# A nanobody against a Microvirga DUF6894 family protein

One helical glutamate stands out on the target, a DUF6894 family protein from Microvirga: a loop of the starting nanobody hydrogen-bonds to it through both backbone and side chain. Beside it lies a hydrophobic patch.

Target sequence: MRYYFNLTNGEVAIRDEEGVDVSDIQMAMIYALEVVEELRAEDSTNSELWRGWRLEIVDAAGRMVQSIPLEAPSVQ

Starting nanobody: QVQLQESGGGLVQAGGSLTLSCAVSGLNDSFGALGWFRQAPGKEREFVAAITLRGDYTYYTDSVKGRFTISRDNAKNTVFLQMNSLKPEDTAVYYCAAFERRGASDRNSYDYKLYWGQGTQVTVSS

Here is the predicted structure of the unmutated complex.
């Protein structure tokens, strides 16, 4: 199935125009979590870069099926 | 080559708690996450929870949110599932799983190959 992985802060959107073929929504969710993990690793020295942003998983019908904040839970 | 060994299953009364453990060996940089699935008699195996290996990001199926917690011990390559407020509907064989990346971004496709443990039985009585 094809899913689209869009970044947004509610005002600005960076849209995934090609999408990614993934077996099902659970695999799409795991993929999305890894994308968020990678984006945050690049921002390790600037923790405010992604404030208010989230990764939205959108199906081929244009429905948002999940939203993942780029702000990680506090992990001490 | 990756090996997963579950433990901690058993019989518990409704409302009770149980902690499952999964000892994992043979991981390499191609693995992105670990998780738990379950299979009740006569039903398909269903996703329960996952945790990513680099950032410990977690994801839960709706029916267990707020009751189950996935975590891991990085030093021992062990993943845990803390199960609280157990219901008879949680009765199943629970499987530890590892997610190996199999897709390539240059092909606009992405997937995971799943590796399974042998399972551990959880039975919740009323």
């Amino acid at each position: 199935m094809r899913y689209y992985f869009n970044l947004t802060n509610g005002e600005v959107a960076i849209r995934d125009e090609e999408g990614v073929d993934v077996s099902d929504i659970q695999m799409a969710m795991i993929y999305a979590l890894e994308v968020v993990e990678e984006l945050r690793a690049e921002d390790s020295t600037n923790s405010e870069l992604w404030r208010g942003w989230r990764l939205e998983i959108v199906d081929a019908a244009g429905r948002m099926v999940q939203s993942i904040p780029l702000e990680a839970p506090s992990v001490q | 080559q990756v090996q997963l060994q579950e433990s901690g299953g058993g019989l518990v009364q409704a409302g009770g708690s149980l902690t499952l453990s999964c000892a994992v060996s043979g991981l390499n940089d191609s693995f992105g996450a670990l998780g738990w699935f379950r299979q009740a008699p006569g039903k398909e195996r269903e996703f329960v929870a996952a945790i990513t290996l680099r950032g410990d990001y977690t994801y839960y199926t709706d029916s267990v949110k707020g009751r189950f917690t996935i975590s891991r011990d990085n030093a021992k390559n062990t993943v845990f599932l803390q199960m609280n407020s157990l219901k008879p509907e949680d009765t199943a064989v629970y499987y530890c799983a590892a997610f190996e990346r199999r897709g390539a971004s240059d092909r606009n496709s992405y997937d995971y190959k799943l590796y399974w443990g042998q399972g551990t039985q959880v039975t919740v009585s009323s």

Numbering is sequential along each chain, with no antibody scheme. Every structure and outcome here is computed, and nothing has been measured.

That glutamate is the target's Glu37, and the loop is the binder's CDR2, which also covers target Met29 and Leu33. CDR3 lies over target Met27, Ile30, Tyr31 and Glu34 and pairs with the backbone of Asp21. Each candidate is made from the parent, the best design so far.

1. F99D, in CDR3, is predicted to weaken binding greatly. The parent's Phe99 rests on target Met27 and Ile30, whereas the candidate cannot be placed reliably on the target. Burying a charge against these nonpolar side chains is probably costly. Phe99 stays.

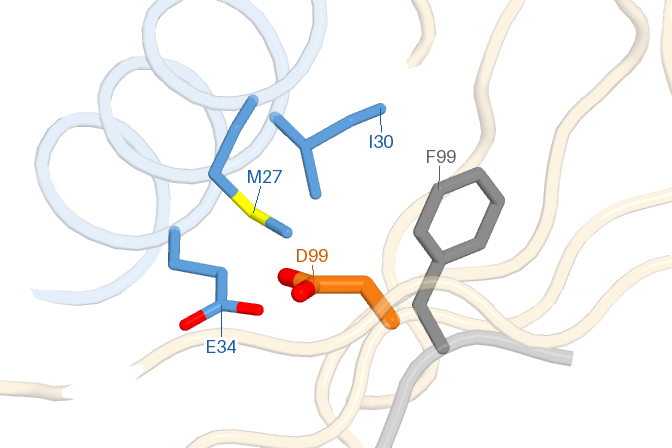
F99D is shown with the old side chain gray, the new one orange, and target Met27, Ile30 and Glu34 blue. Each close-up shows one of several predicted models, with close polar atoms joined by dashes; a bond that most other predictions lack is treated as absent in the text.

2. Y57L and Y59I, both in CDR2, leave predicted binding about level. Leu57 still touches target Leu33, Val36, Glu37 and Arg40 but lacks tyrosine's hydrogen bond to Arg40, while Ile59 keeps Met29 and Leu33. Aliphatic side chains seem adequate for this packing, but the parent stands.

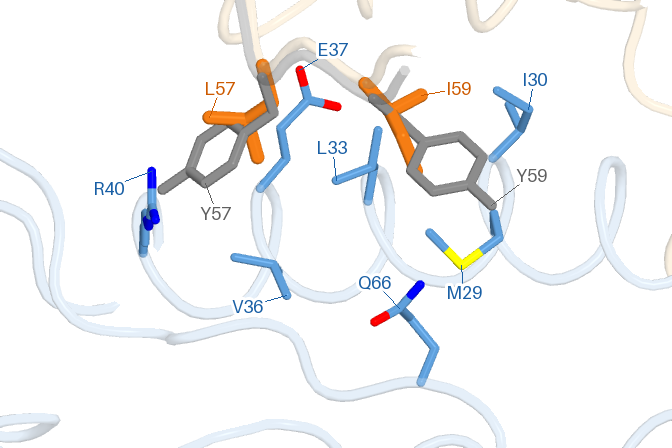
Y57L and Y59I appear beside target Met29, Leu33, Val36, Glu37 and Arg40.

3. With Y110V in CDR3, the candidate is predicted to bind more weakly. Valine retains the backbone bond to target Asp21 and the contact with Tyr31, and adds Val20, but binder Asp111 loses its hydrogen bond to target Ser23. A short, branched side chain may support this loop less well. It is discarded.

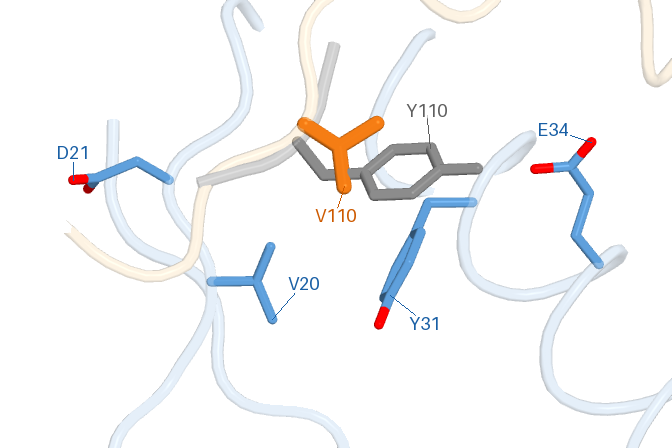
Y110V is drawn with target Val20, Asp21 and Tyr31.

4. D56L, in CDR2, is predicted to strengthen binding. Asp56 only grazes target Glu37, while Leu56 lies against it and bonds to it through the backbone. Removing a negative charge beside the glutamate plausibly lets the loop settle closer. Binder Arg54 gains target Ala41 and binder Tyr57 bonds to the target's Leu70 backbone, although Asp111 releases target Ser23. This candidate becomes the parent.

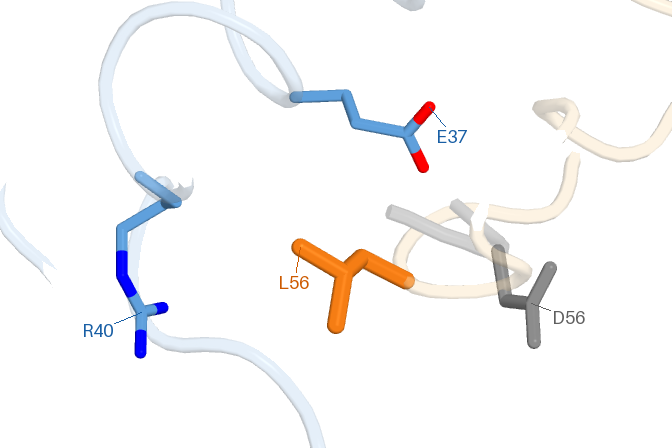
D56L is shown near target Glu37 and Arg40, with the old binder laid onto the new pose.

5. Y112F, in CDR3, makes little difference to predicted binding. The ring still meets target Met27, Ile30, Tyr31 and Glu34, but the hydrogen bond to Glu34 goes, suggesting that the hydroxyl adds little. The parent keeps Tyr112.

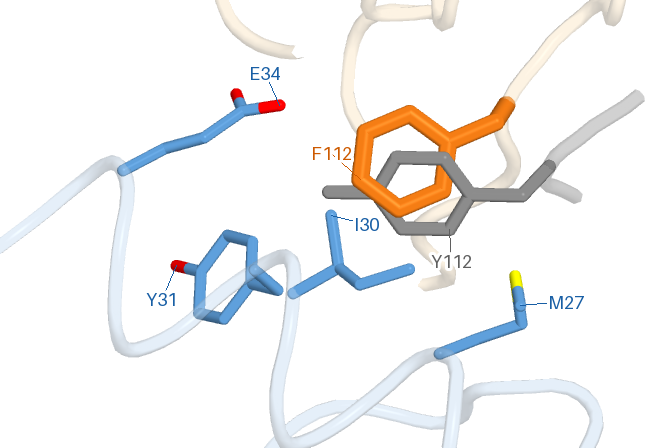
Y112F appears among target Met27, Ile30, Tyr31 and Glu34.

6. Together, the CDR2 replacements T52A and Y57M are predicted to weaken binding. Thr52 touches target Leu33 and hydrogen-bonds to Glu37, while alanine hardly reaches either. Met57 gains a backbone bond to Glu37 but gives up target Arg40, Ile68 and Leu70, and binder Arg54 lets go of Glu37. A looser hold on the glutamate may be responsible, though neither replacement is isolated. Both are dropped.

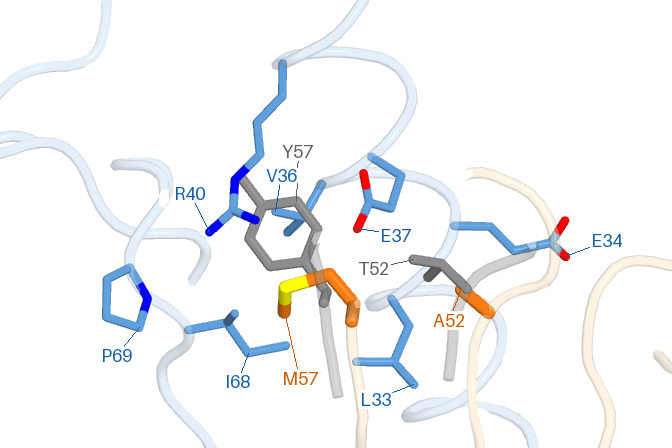
T52A and Y57M are drawn with target Leu33, Val36, Glu37 and Arg40.

7. The candidate carrying Y59F in CDR2 and S109G in CDR3 is predicted to bind more weakly. Phe59 keeps target Met29 but trades Leu33 for Gln76. Position 109 scarcely touches the target in either form, yet neighbouring Asn108 loses its bonds to the backbone of target Gly19 and Asp21. Altered packing or glycine's flexibility could be the cause. The parent remains.

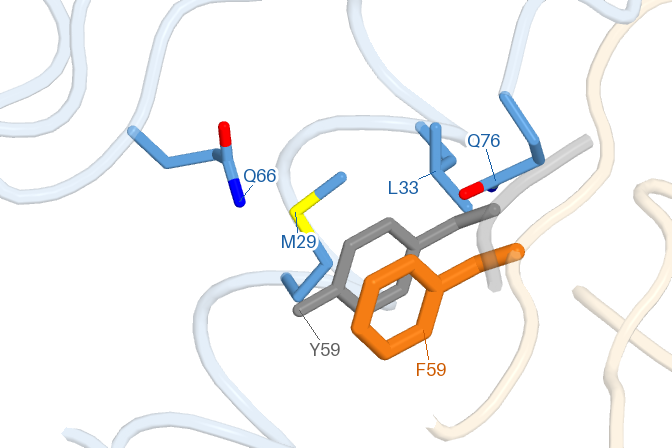
Y59F is shown with target Met29, Leu33, Gln66 and Gln76.

8. L114E, in CDR3, leaves predicted binding essentially unchanged. Leucine only brushes target Met27 in this parent, and glutamate makes fuller contact. The position may be exposed enough for the charge to stay in water. The replacement is not kept.

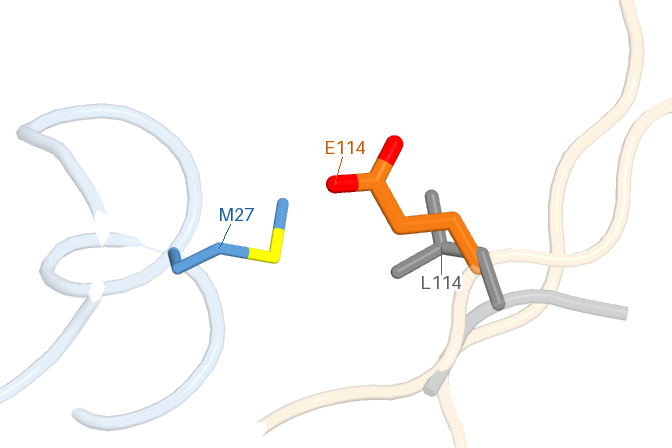
L114E appears next to target Met27.

9. R54I with G55R, in CDR2, is predicted to weaken binding severely. Both parent residues bond to target Glu37 through their backbones, and the candidate has no dependable bound arrangement. The turn may need glycine's conformational freedom, but losing Arg54 could also matter. Neither is carried forward.

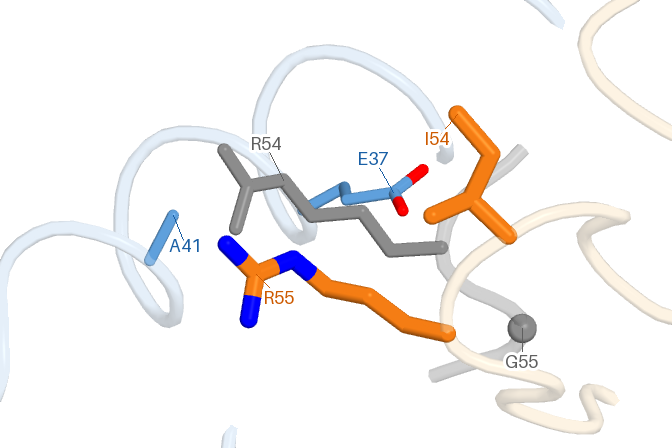
R54I and G55R are drawn beside target Glu37 and Ala41.

10. With Y57V in CDR2 and Y110R in CDR3, the candidate is predicted to bind more tightly. Val57 keeps target Leu33, Val36, Glu37 and Arg40 while leaving Ile68 and Leu70. Arg110 preserves the backbone bond to target Asp21 and the contact with Tyr31, though not Val20. New hydrogen bonds join binder Leu56 to target Arg40 and binder Tyr59 to target Gln66, so CDR2 may sit better. Arginine might also suit this acidic target, but the credit cannot be divided. Both enter the parent.

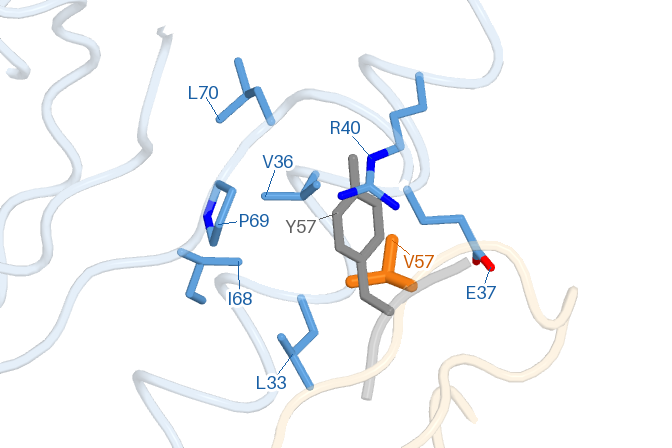
Y57V is shown with target Leu33, Val36, Glu37, Arg40 and Leu70.

11. Combining Y59L and S109M is predicted to weaken binding. Leu59 still touches target Met29, Leu33 and Gln66 but lacks the hydrogen bond to Gln66. Met109 reaches target Val22, where serine made only glancing contacts nearby, and binder Asn108 loses its backbone pairing with target Asp21. Either lost bond could matter, and the pair is set aside.

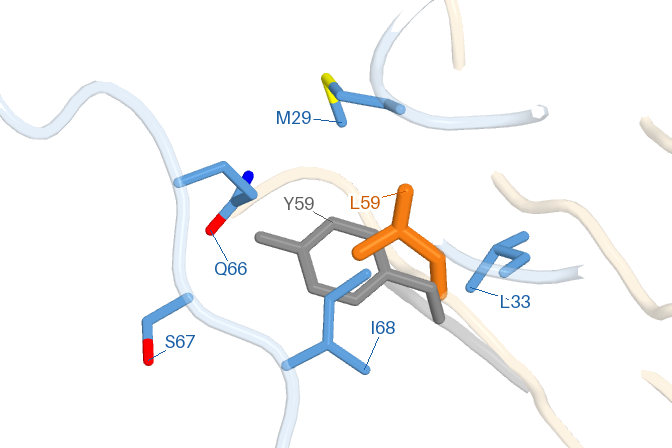
Y59L appears with target Met29, Leu33 and Gln66.

12. A104S and L114V, both in CDR3, are predicted to strengthen binding. Position 104 has no lasting target contact before or after, and Val114 rests on target Met27 as this parent's leucine does. Binder Arg110 picks up target Val20, but the contacts do not clearly explain the gain. This candidate is the new parent.

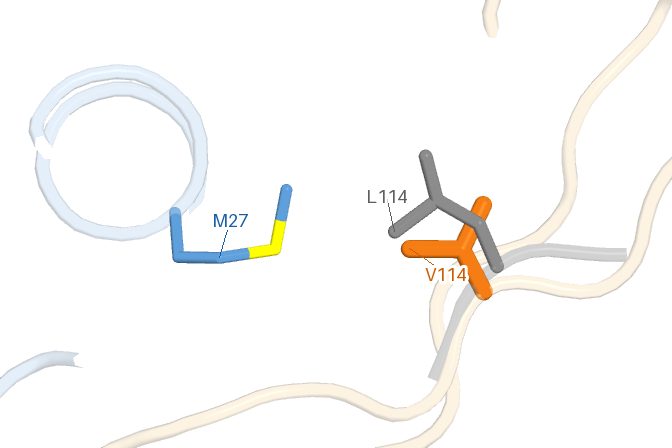
L114V is drawn beside target Met27.

13. F99Y plus S109V gives much the same predicted binding. Tyr99 covers target Met27 and Ile30 as phenylalanine does, while Val109 makes less contact with target Asp21 than serine. The parent is retained.

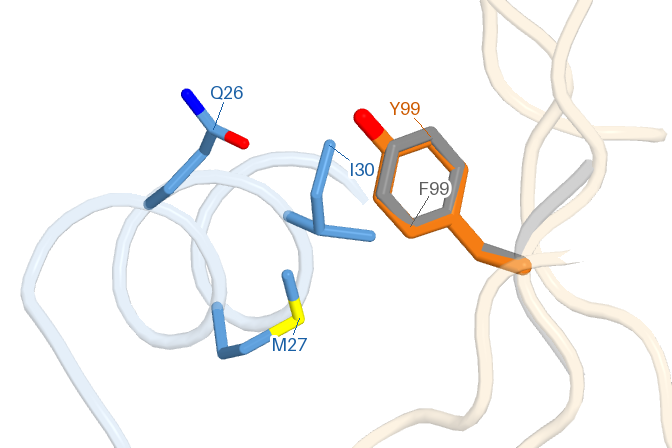
F99Y is shown with target Gln26, Met27 and Ile30.

14. Carrying G32D in CDR1 along with Y59L, the candidate is predicted to bind far more weakly. Gly32 only skims target Glu34, whereas aspartate presses a like charge against it. Leu59 loses target Ile68 and the Gln66 hydrogen bond, and binder Arg54 and Gly55 lose their bonds to target Glu37. Since candidate 11 also has Y59L and suffers less, repulsion probably adds to the damage, though the backgrounds differ. Both are discarded.

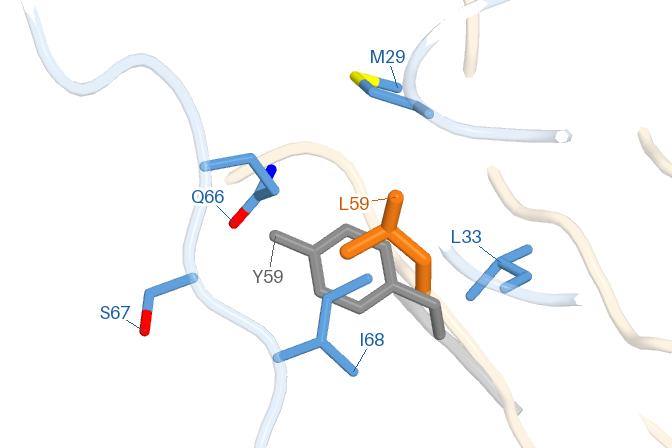
Y59L appears near target Met29, Leu33, Gln66 and Ile68.

15. L34M in CDR1, paired with F99Y, has no clear effect on predicted binding. Neither Leu34 nor Met34 consistently meets the target, and the ring at 99 stays on target Met27 and Ile30. The parent is unchanged.

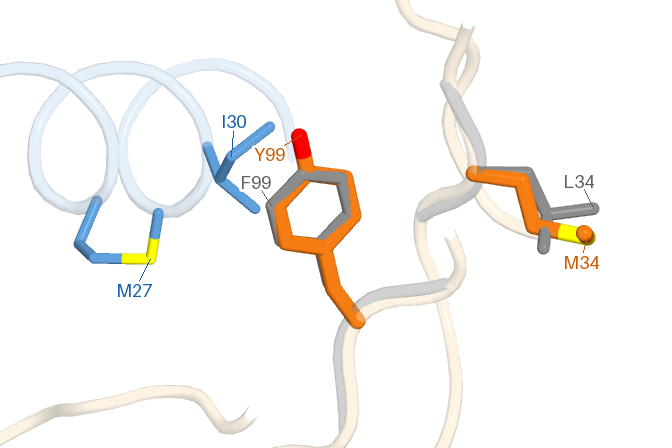
L34M and F99Y are drawn with target Met27 and Ile30.

16. F99Y alone is predicted to bind about as tightly as the parent. Tyrosine keeps target Met27 and Ile30 and adds a hydrogen bond to Gln26, which may merely replace a bond to water. Phe99 is retained.

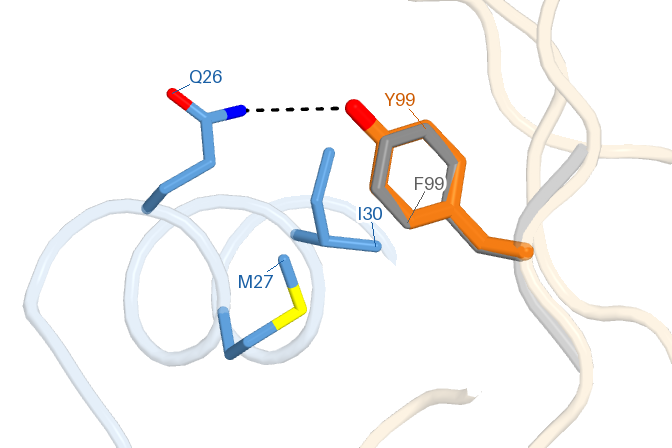
F99Y appears beside target Gln26, Met27 and Ile30.

The best design overall is candidate 12, which carries D56L, Y57V, A104S, Y110R and L114V. It is predicted to bind far more tightly than the starting nanobody, with moderate confidence in the modelled interface.

Final sequence: QVQLQESGGGLVQAGGSLTLSCAVSGLNDSFGALGWFRQAPGKEREFVAAITLRGLVTYYTDSVKGRFTISRDNAKNTVFLQMNSLKPEDTAVYYCAAFERRGSSDRNSRDYKVYWGQGTQVTVSS

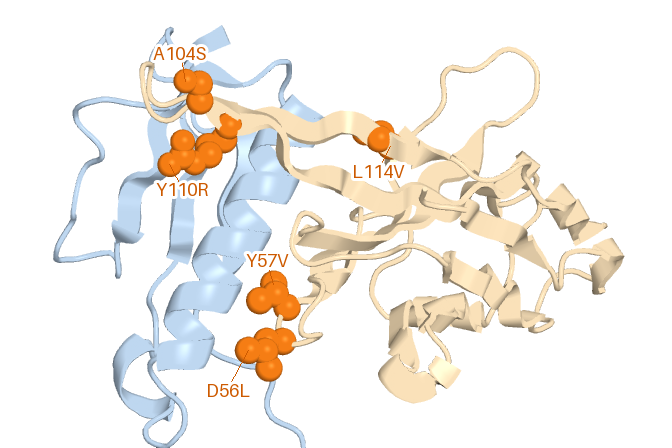
The whole final complex shows the target in pale blue, the binder in pale orange, and side chains that differ from the start as orange spheres.

What does this target want? Around its Glu37, the predictions favor a CDR2 that supplies hydrogen bonds from Thr52 and the backbones of Arg54, Gly55 and Leu56. Leucine in place of aspartate at 56 is the only gain traced to a single replacement. A compact hydrophobic side chain suffices at binder position 57. Tyr59 spans target Met29 and Leu33 and bonds to Gln66, although isoleucine is tolerated in an early pairing.

In CDR3, the predictions favor aromatic rings at 99 and 112 over target Met27 and Ile30, with hydroxyls optional. The best design also keeps Arg101 in a salt bridge with target Glu34, and the backbones of 108 and 110 paired with target Asp21. Position 110 appears to prefer tyrosine or arginine to valine, while 114 is permissive. The models argue against aspartate at 99, acidic residues crowding target Glu34 or Glu37, and changes that disturb the CDR2 turn or the backbone pairing with Asp21.